# Substitutions in a minibinder against a MarR-type protein

The target was an HTH MarR-type domain-containing protein from Pseudomonadota.

Target sequence: MKAADAELKDEDYAALAEFRFALRQFQAFSDDRATQMGLTPQQHQALLTLRAAPPEDATVGFVAKRLLLKPHSATGLVDRLEKLGMVTRYSTEADRRRAQLQLTPRALELLANLSAAHRDEIQRLRPLLDQLFTRFS

Starting binder sequence: GSSERRREFLAELAELADQLAYLAENILAADDEEGAERVAELRRRLRRLAERIAEAAGDDEDIREFLREIVRILRSIIEYVERRRS

Predicted structure:
Amino acid sequence: MKAADAELKDEDYAALAEFRFALRQFQAFSDDRATQMGLTPQQHQALLTLRAAPPEDATVGFVAKRLLLKPHSATGLVDRLEKLGMVTRYSTEADRRRAQLQLTPRALELLANLSAAHRDEIQRLRPLLDQLFTRFS
Amino acid sequence: GSSERRREFLAELAELADQLAYLAENILAADDEEGAERVAELRRRLRRLAERIAEAAGDDEDIREFLREIVRILRSIIEYVERRRS
Repeated sequence: MKAADAELKDEDYAALAEFRFALRQFQAFSDDRATQMGLTPQQHQALLTLRAAPPEDATVGFVAKRLLLKPHSATGLVDRLEKLGMVTRYSTEADRRRAQLQLTPRALELLANLSAAHRDEIQRLRPLLDQLFTRFS
Repeated sequence: GSSERRREFLAELAELADQLAYLAENILAADDEEGAERVAELRRRLRRLAERIAEAAGDDEDIREFLREIVRILRSIIEYVERRRS
């Protein structure tokens, strides 16, 4: 069915494919930097989720909800982060000792280093995005 | 046919855009909490858009509208990363 090219021409698909490749390169850059710091991408996402959470909401259940993980998977993920020295568990009530999570200073420093590296790389996408915006606006 | 291919392409692009938005949120969380919240909202829009793409019939009007929305969202995300304190 060739009538669909009224919206997208071959050169439009080429521009989108180039942008898709650039996004894949950015993701590979991000994964590589997280791996160099000893984190899987999912562990990196969990740390960011906890960084953004109000302290009272920072729980294993919150991580499960935000990352769309089953409870067992989120518990395992947090257990590994604790063993890596990225997260600690604590409780403000007697019967909830390990209910809440806190990022360690090491985790905060690691996230700051990753953010600085990503800022420069993400801005490299701007010229390609401007081309797409002109093409489809 | 080619409608299914276009829909799959759009879904992959939306997923990659969501991954970029996730990392942009990380960048902003370090020193621009308000910007991080705005990018989190844009990220939620991308997820809803991915659902719409999965449900779409794949006609030409849908494809163009999906592309326009993805590009607009991505532009907003990068602008938040660039503007800091402005």

All structures and binding effects described here came from computation rather than measurement.

## Helix 1 and its partner surface

The first variant carried Ala29→Pro in the binder's helix 1, where alanine had grazed target Arg51. Predicted binding was weaker, and the starting design was kept. Proline made only light contact with target Arg51, Ser115 and Arg119, while binder Ile27 and Asp31 lost their contacts with Arg119. Lacking a backbone NH, proline may have distorted the end of the helix.

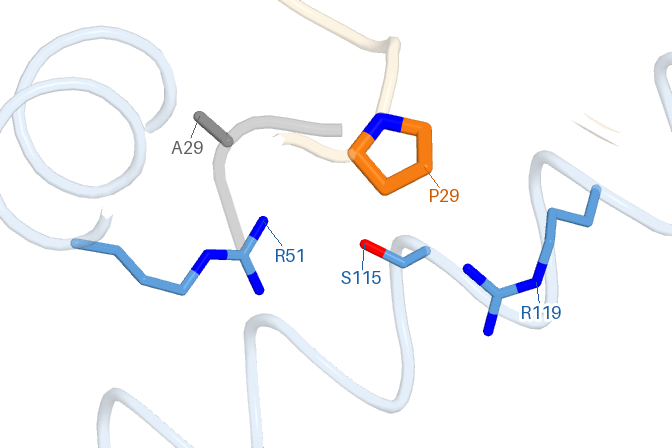
Ala29→Pro near target Arg51, Ser115 and Arg119, with the old side chain gray, the new one orange and target residues blue. Here and below, any dashes link polar atoms that lie close in one sampled model; the discussion ignores those that don't recur across predictions.

Leu20→Ile/Leu74→Arg altered binder leucines in helices 1 and 3. Leu20 had rested against target Leu23, Ile122 and Leu125, and Leu74 against Phe19 and Leu129. This variant was a far poorer predicted binder than the starting design and was dropped. It could not be placed reliably on the target. Burying a charge among nonpolar residues is a plausible cause, although neither substitution was tested alone.

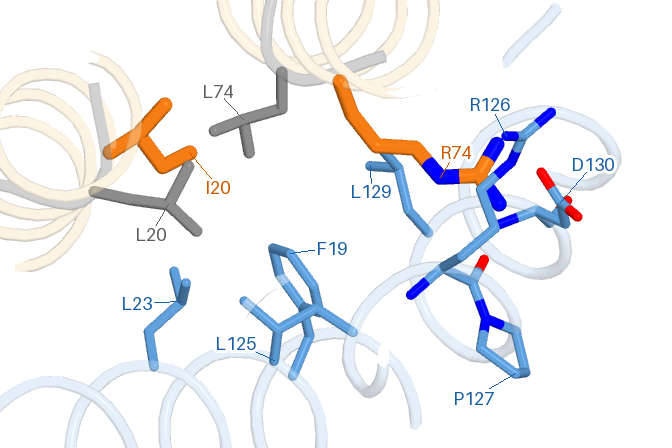
Leu20→Ile/Leu74→Arg laid onto the earlier pose, near target Phe19, Leu23, Leu125 and Leu129.

In Leu16→Ile/Gln19→Leu, the binder's original Leu16 had contacted target Arg20, Leu23 and Arg24, and its Gln19 had brushed Gln27. Predicted binding was about the same, so the pair was not adopted. Ile16 met target Leu16, Phe19, Arg20 and Leu23, and Leu19 met Leu23 and Gln27. The loss of binder Asp31's salt bridge to target Arg119 may have offset the added nonpolar contact.

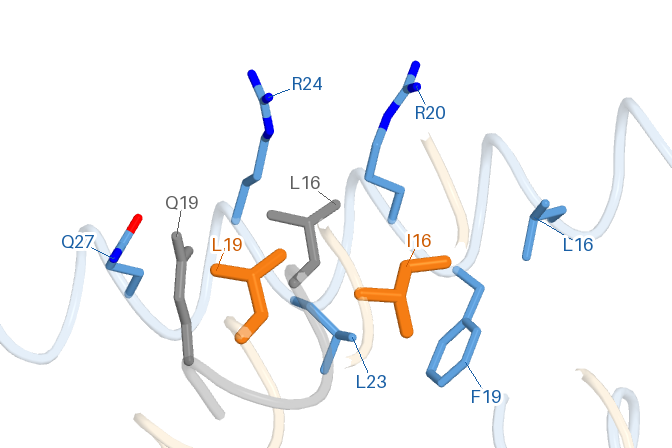
Leu16→Ile/Gln19→Leu among target Leu16, Phe19, Arg20, Leu23, Arg24 and Gln27.

Tyr22→Phe removed the hydroxyl from a helix 1 ring that had lain against target Gln45. The variant was superior by the score and became the best design so far. Phe22 contacted target Leu48 and Thr49, and binder Arg75 gained a salt bridge to target Asp130. The less polar ring probably settled more easily onto this partly hydrophobic surface.

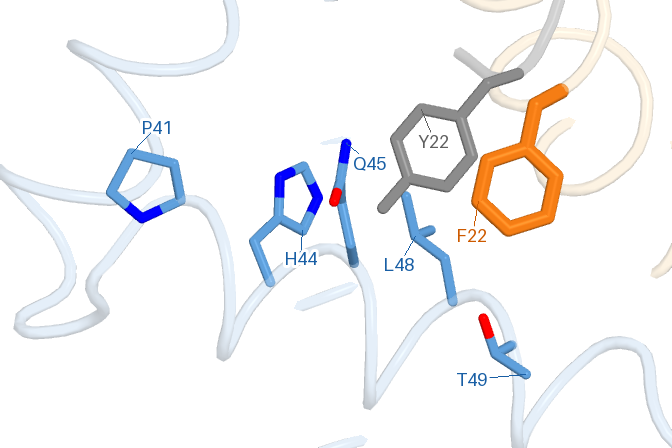
Tyr22→Phe beside target Gln45, Leu48 and Thr49.

## The face formed by helices 1 and 3

Glu61→Met/Val71→Leu changed the binder's helix 3, where Glu61 had skimmed target Lys2 and Ala6, and Val71 had sat against Leu132 and Phe133. This variant was expected to be a weaker binder than the Phe22 design and was set aside. Met61 found no lasting contact. Leu71 also reached target Phe19 and Phe136, but the pose shifted and binder Glu12 lost its salt bridge to target Arg20. The larger side chain may have crowded the interface, though its effect was not isolated.

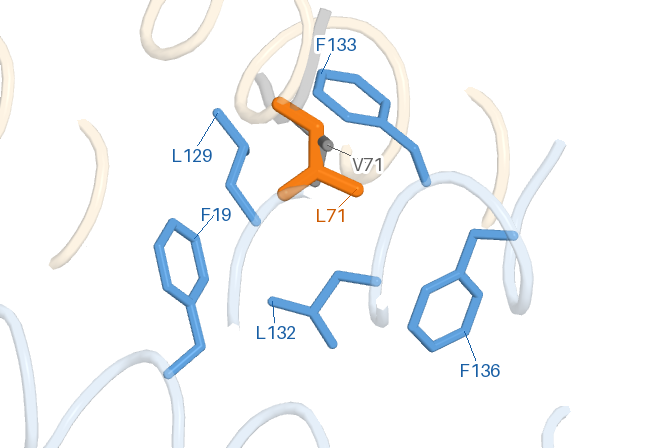
Val71→Leu among target Phe19, Leu129, Leu132, Phe133 and Phe136.

Arg6→Phe/Glu61→Arg replaced a helix 1 arginine hydrogen-bonded to target Tyr13, along with the same peripheral glutamate. Predicted binding hardly moved, and neither substitution was retained. Phe6 lay against target Leu8, Tyr13 and Leu16, while Arg61 only grazed Ala6. Nonpolar contact may have compensated for the lost hydrogen bond.

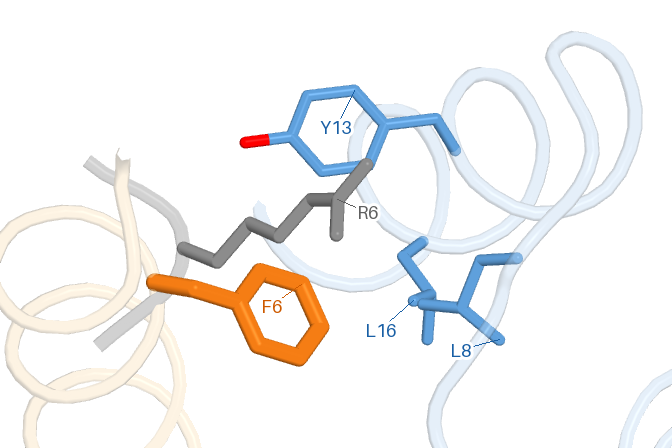
Arg6→Phe beside target Leu8, Tyr13 and Leu16.

Asn26→Ile replaced a helix 1 residue that had touched target Leu48 and hydrogen-bonded to its backbone. Predicted binding was much weaker, and asparagine stayed. Ile26 contacted target Leu48 and His118 and made a backbone hydrogen bond to Ser115, but the bond to Leu48 was gone, as was the distant salt bridge from binder Glu12 to target Arg24. The asparagine amide probably helped align the helix in a way that a hydrocarbon could not.

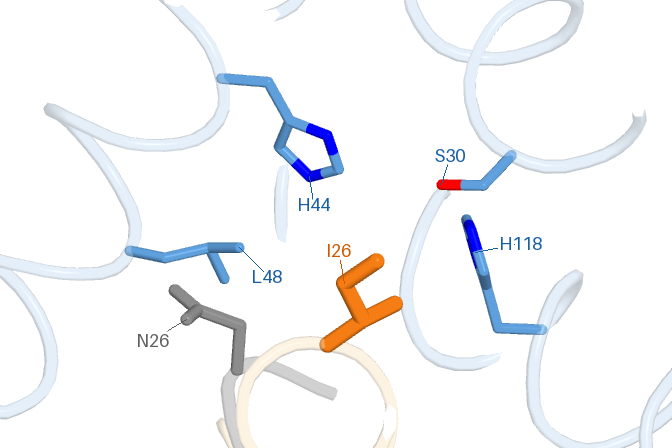
Asn26→Ile near target Ser30, His44, Leu48 and His118.

Phe9→Gln/Glu82→Tyr affected opposite ends of the interface. Binder Phe9 had covered target Leu16, Ala17 and Arg20, while Glu82 had touched Gln123 and formed a salt bridge with Arg126. The variant was inferior by the score and was discarded. Gln9 met only target Tyr13, Tyr82 kept only Gln123, and binder Glu79 also lost its bridge to Arg126. Reduced hydrophobic burial, lost charge pairing or both could have been responsible.

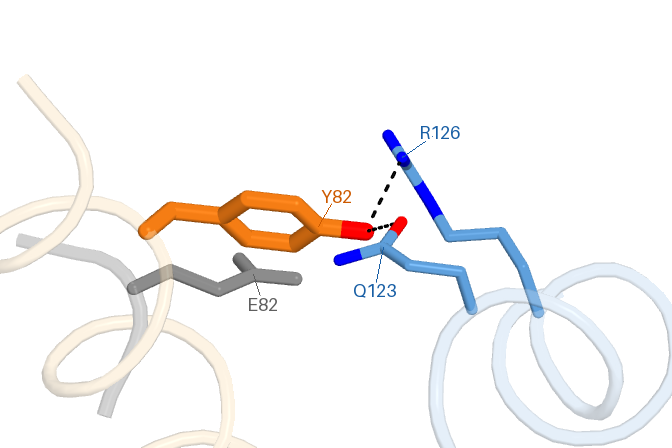
Glu82→Tyr beside target Gln123 and Arg126.

Gln19→Lys/Leu67→Phe combined a change at the binder's light contact with target Gln27 and one in helix 3, where leucine had touched target Leu8, Leu16 and Phe136. Predicted binding was stronger, and both substitutions entered the best design so far. Lys19 still only brushed Gln27, whereas Phe67 nestled among target Leu16, Phe19, Leu132 and Phe136. Binder Asp60 also gained a hydrogen bond to the backbone of target Leu8. Better filling of an aromatic-rich pocket is the likelier explanation, but the substitutions were not separated.

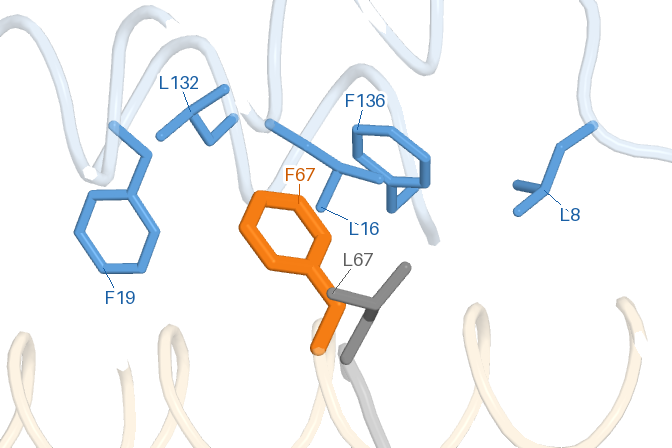
Leu67→Phe among target Leu8, Leu16, Phe19, Leu132 and Phe136.

## Around target Arg20 and the rim of the interface

Glu12→Leu removed a helix 1 carboxylate that had formed salt bridges with target Arg20 and Arg24. The result was a far poorer predicted binder than the best design so far, so glutamate was retained. Leu12 touched target Leu16 and Arg20, but the pose shifted. Binder Glu15 paired with Arg20 instead, apparently without making up the loss, which suggested that the charge at position 12 anchored the helix.

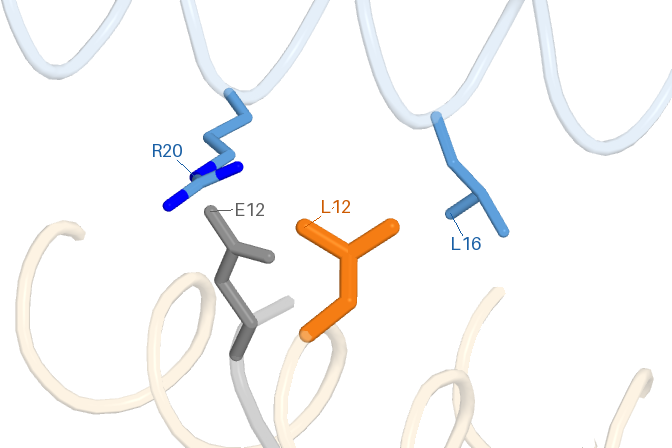
Glu12→Leu near target Leu16 and Arg20.

In Leu13→Phe/Ile63→Ala, binder Leu13 had contacted target Phe19 and Arg20, and Ile63 had leaned on Leu8. The variant was expected to be a weaker binder and was not pursued. Phe13 reached target Leu16, Phe19 and Leu23, but Ala63 scarcely met Leu8, and binder Asp60 lost its hold on target Glu7 and Leu8. A looser grip on this loop may have been the cause, although the bulkier ring could also have contributed.

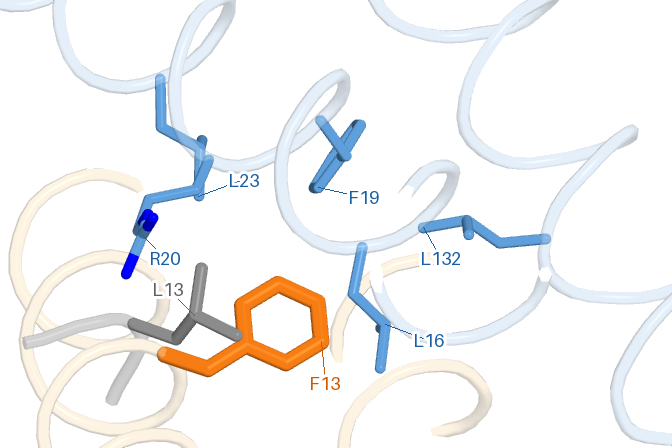
Leu13→Phe near target Leu16, Phe19, Arg20, Leu23 and Leu132.

Arg68→Lys exchanged a helix 3 side chain that had hydrogen-bonded to the backbone of target Phe136. By the score the two designs were about level, and arginine was kept. Lys68 rested against Phe136 without that bond, suggesting that either long, basic residue could serve here.

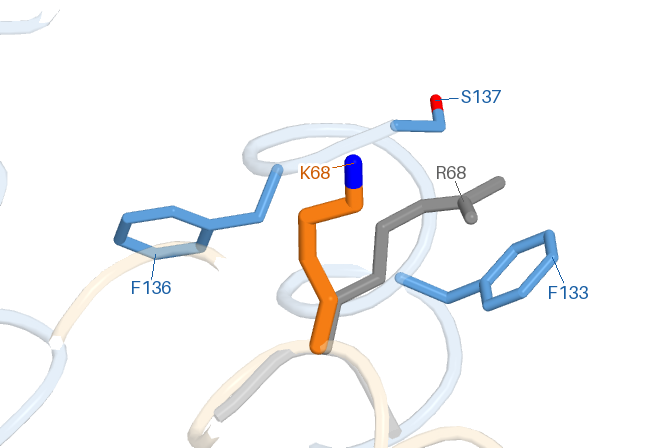
Arg68→Lys beside target Phe133, Phe136 and Ser137.

Ile27→Tyr enlarged a residue near the end of helix 1 that had fitted against target Ser115, His118 and Arg119. Predicted binding was weaker, and the substitution was rejected. Tyr27 kept Ser115 and Arg119 but lost His118, so the long, flat ring probably matched this site less well than a compact aliphatic group.

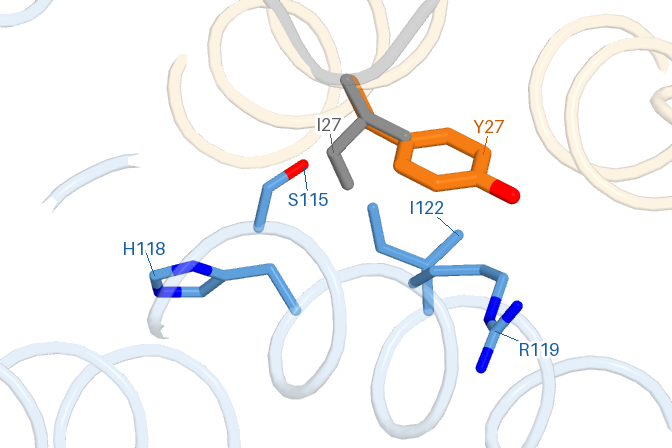
Ile27→Tyr near target Ser115, His118, Arg119 and Ile122.

Lys19→Arg revisited the binder position that grazed target Gln27. Predicted binding was essentially unchanged, and lysine remained. Arginine made the same faint contact, consistent with a position that contributed little directly.

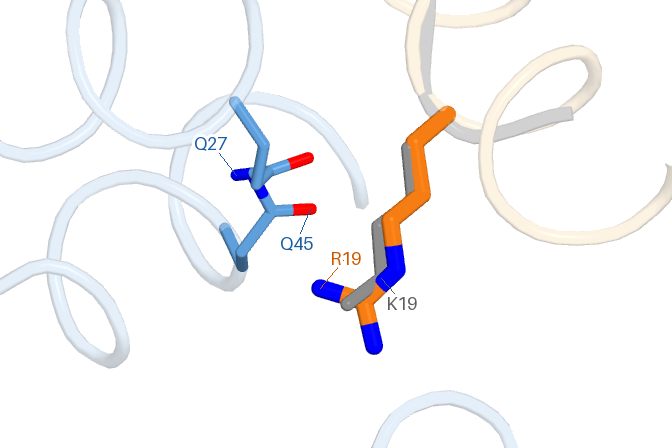
Lys19→Arg near target Gln27 and Gln45.

## Near target Arg126, and helix 2

Ile78→Val shortened a helix 3 side chain that had contacted target Ile122, Leu125, Arg126 and Leu129. The variant was a better predicted binder and became the best design so far. Val78 kept those partners except Leu125, while binder Phe22 gained contact with target Gln45, and Arg68 with Phe136. The smaller residue may have let the helices seat more comfortably, though the contacts alone did not establish why.

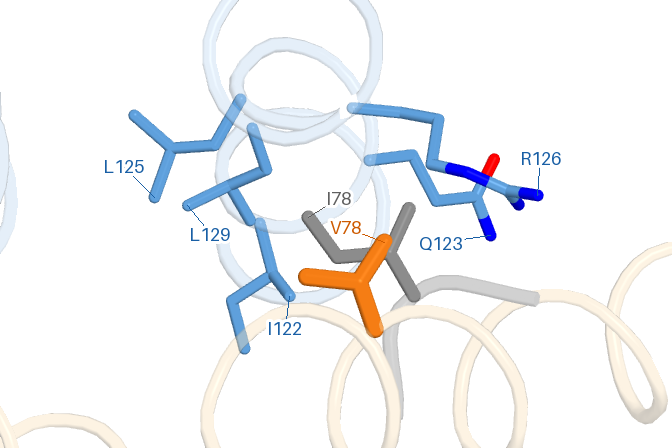
Ile78→Val among target Ile122, Leu125, Arg126 and Leu129.

Glu33→Ala/Ala36→Leu lay in the binder's helix 2, where neither original residue had maintained contact with the target. Compared with the Val78 design, it was far inferior by the score and was dropped. The new residues also stayed clear of the target, yet binder Arg6, Phe9 and Leu13 lost contacts with target Tyr13, Arg20 and Phe19, respectively. The effect was presumably indirect.

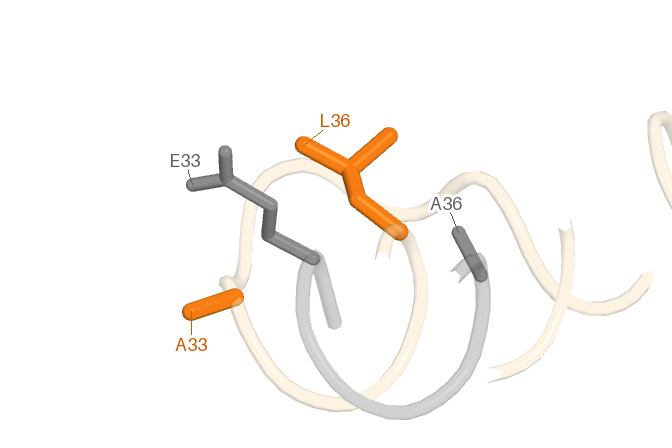
Glu33→Ala/Ala36→Leu, with no target residue close enough to be drawn.

Ala36→Leu was then made alone, at the same site away from the target. Predicted binding was again much weaker, and alanine was kept. Leucine remained out of contact, while binder Arg6 and Phe9 lost the same interactions and Glu12 lost its bridge to target Arg24. This substitution was therefore sufficient for a large loss, perhaps because its bulk disturbed the arrangement of the binder's own helices.

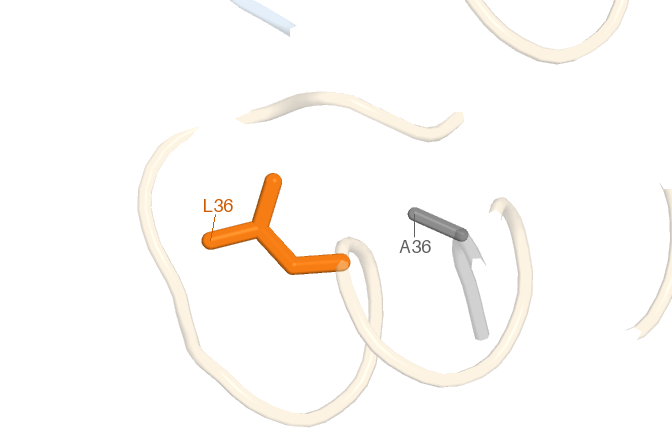
Ala36→Leu alone, with no target residue near enough to be shown.

Phe22→Gln/Arg84→Tyr replaced the binder ring that by then lay against target Gln45 and Leu67, and a helix 3 arginine with no persistent contact. The variant was expected to be a far weaker binder and was not adopted. Gln22 only brushed Gln45, and Tyr84 only brushed target Arg119. Losing the ring's broad contact was the likelier cause, though it was not tested separately.

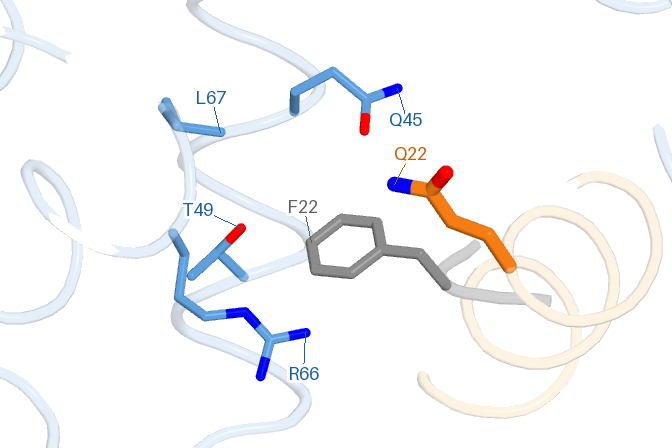
Phe22→Gln near target Gln45, Thr49, Arg66 and Leu67.

## The interface as a whole

The best design overall carried Gln19→Lys/Tyr22→Phe/Leu67→Phe/Ile78→Val. Its predicted binding was far stronger than that of the starting design, and its interface was modelled with confidence.

Final binder sequence: GSSERRREFLAELAELADKLAFLAENILAADDEEGAERVAELRRRLRRLAERIAEAAGDDEDIREFFREIVRILRSIVEYVERRRS

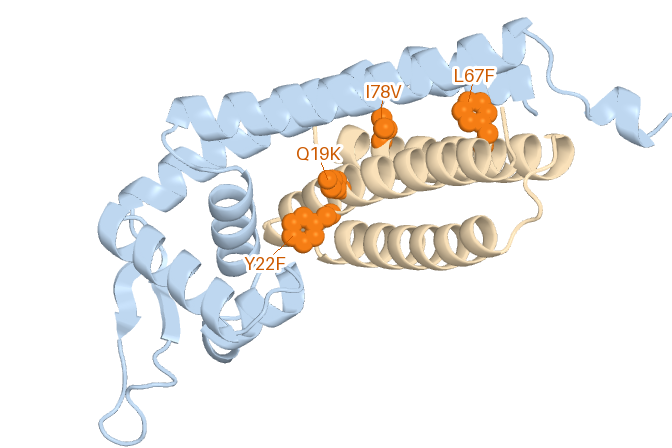
The final complex, with the target pale blue, the binder pale orange and the side chains that differ from the start as orange spheres.

The predictions favored a closely fitted hydrophobic face on helices 1 and 3. Binder Phe9, Leu13, Leu16, Leu20, Phe67, Val71, Leu74 and Val78 covered a target surface including Leu16, Phe19, Leu23, Ile122, Leu129, Leu132 and Phe136, with Ile63 against Leu8. Phenylalanine was preferred at binder position 22, isoleucine at 27 and the smaller valine at 78. The ring at 67 also appeared favorable, although it arrived with another substitution.

Around this core, the predictions favored an acid at position 12 for target Arg20 and Arg24, and asparagine at 26 beside target Leu48. Acids at 31, 79 and 82 complemented target Arg119 and Arg126, but their value was not isolated. Binder positions 19 and 68 accepted either lysine or arginine, and 6 and 61 tolerated a joint change.

The predictions argued against proline at 29, tyrosine at 27, nonpolar replacements for Glu12 or Asn26, and added bulk at 36 despite its distance from the target. On the less certain evidence of paired substitutions, they also disfavored a buried charge at 74 and glutamine in place of the rings at 9 and 22.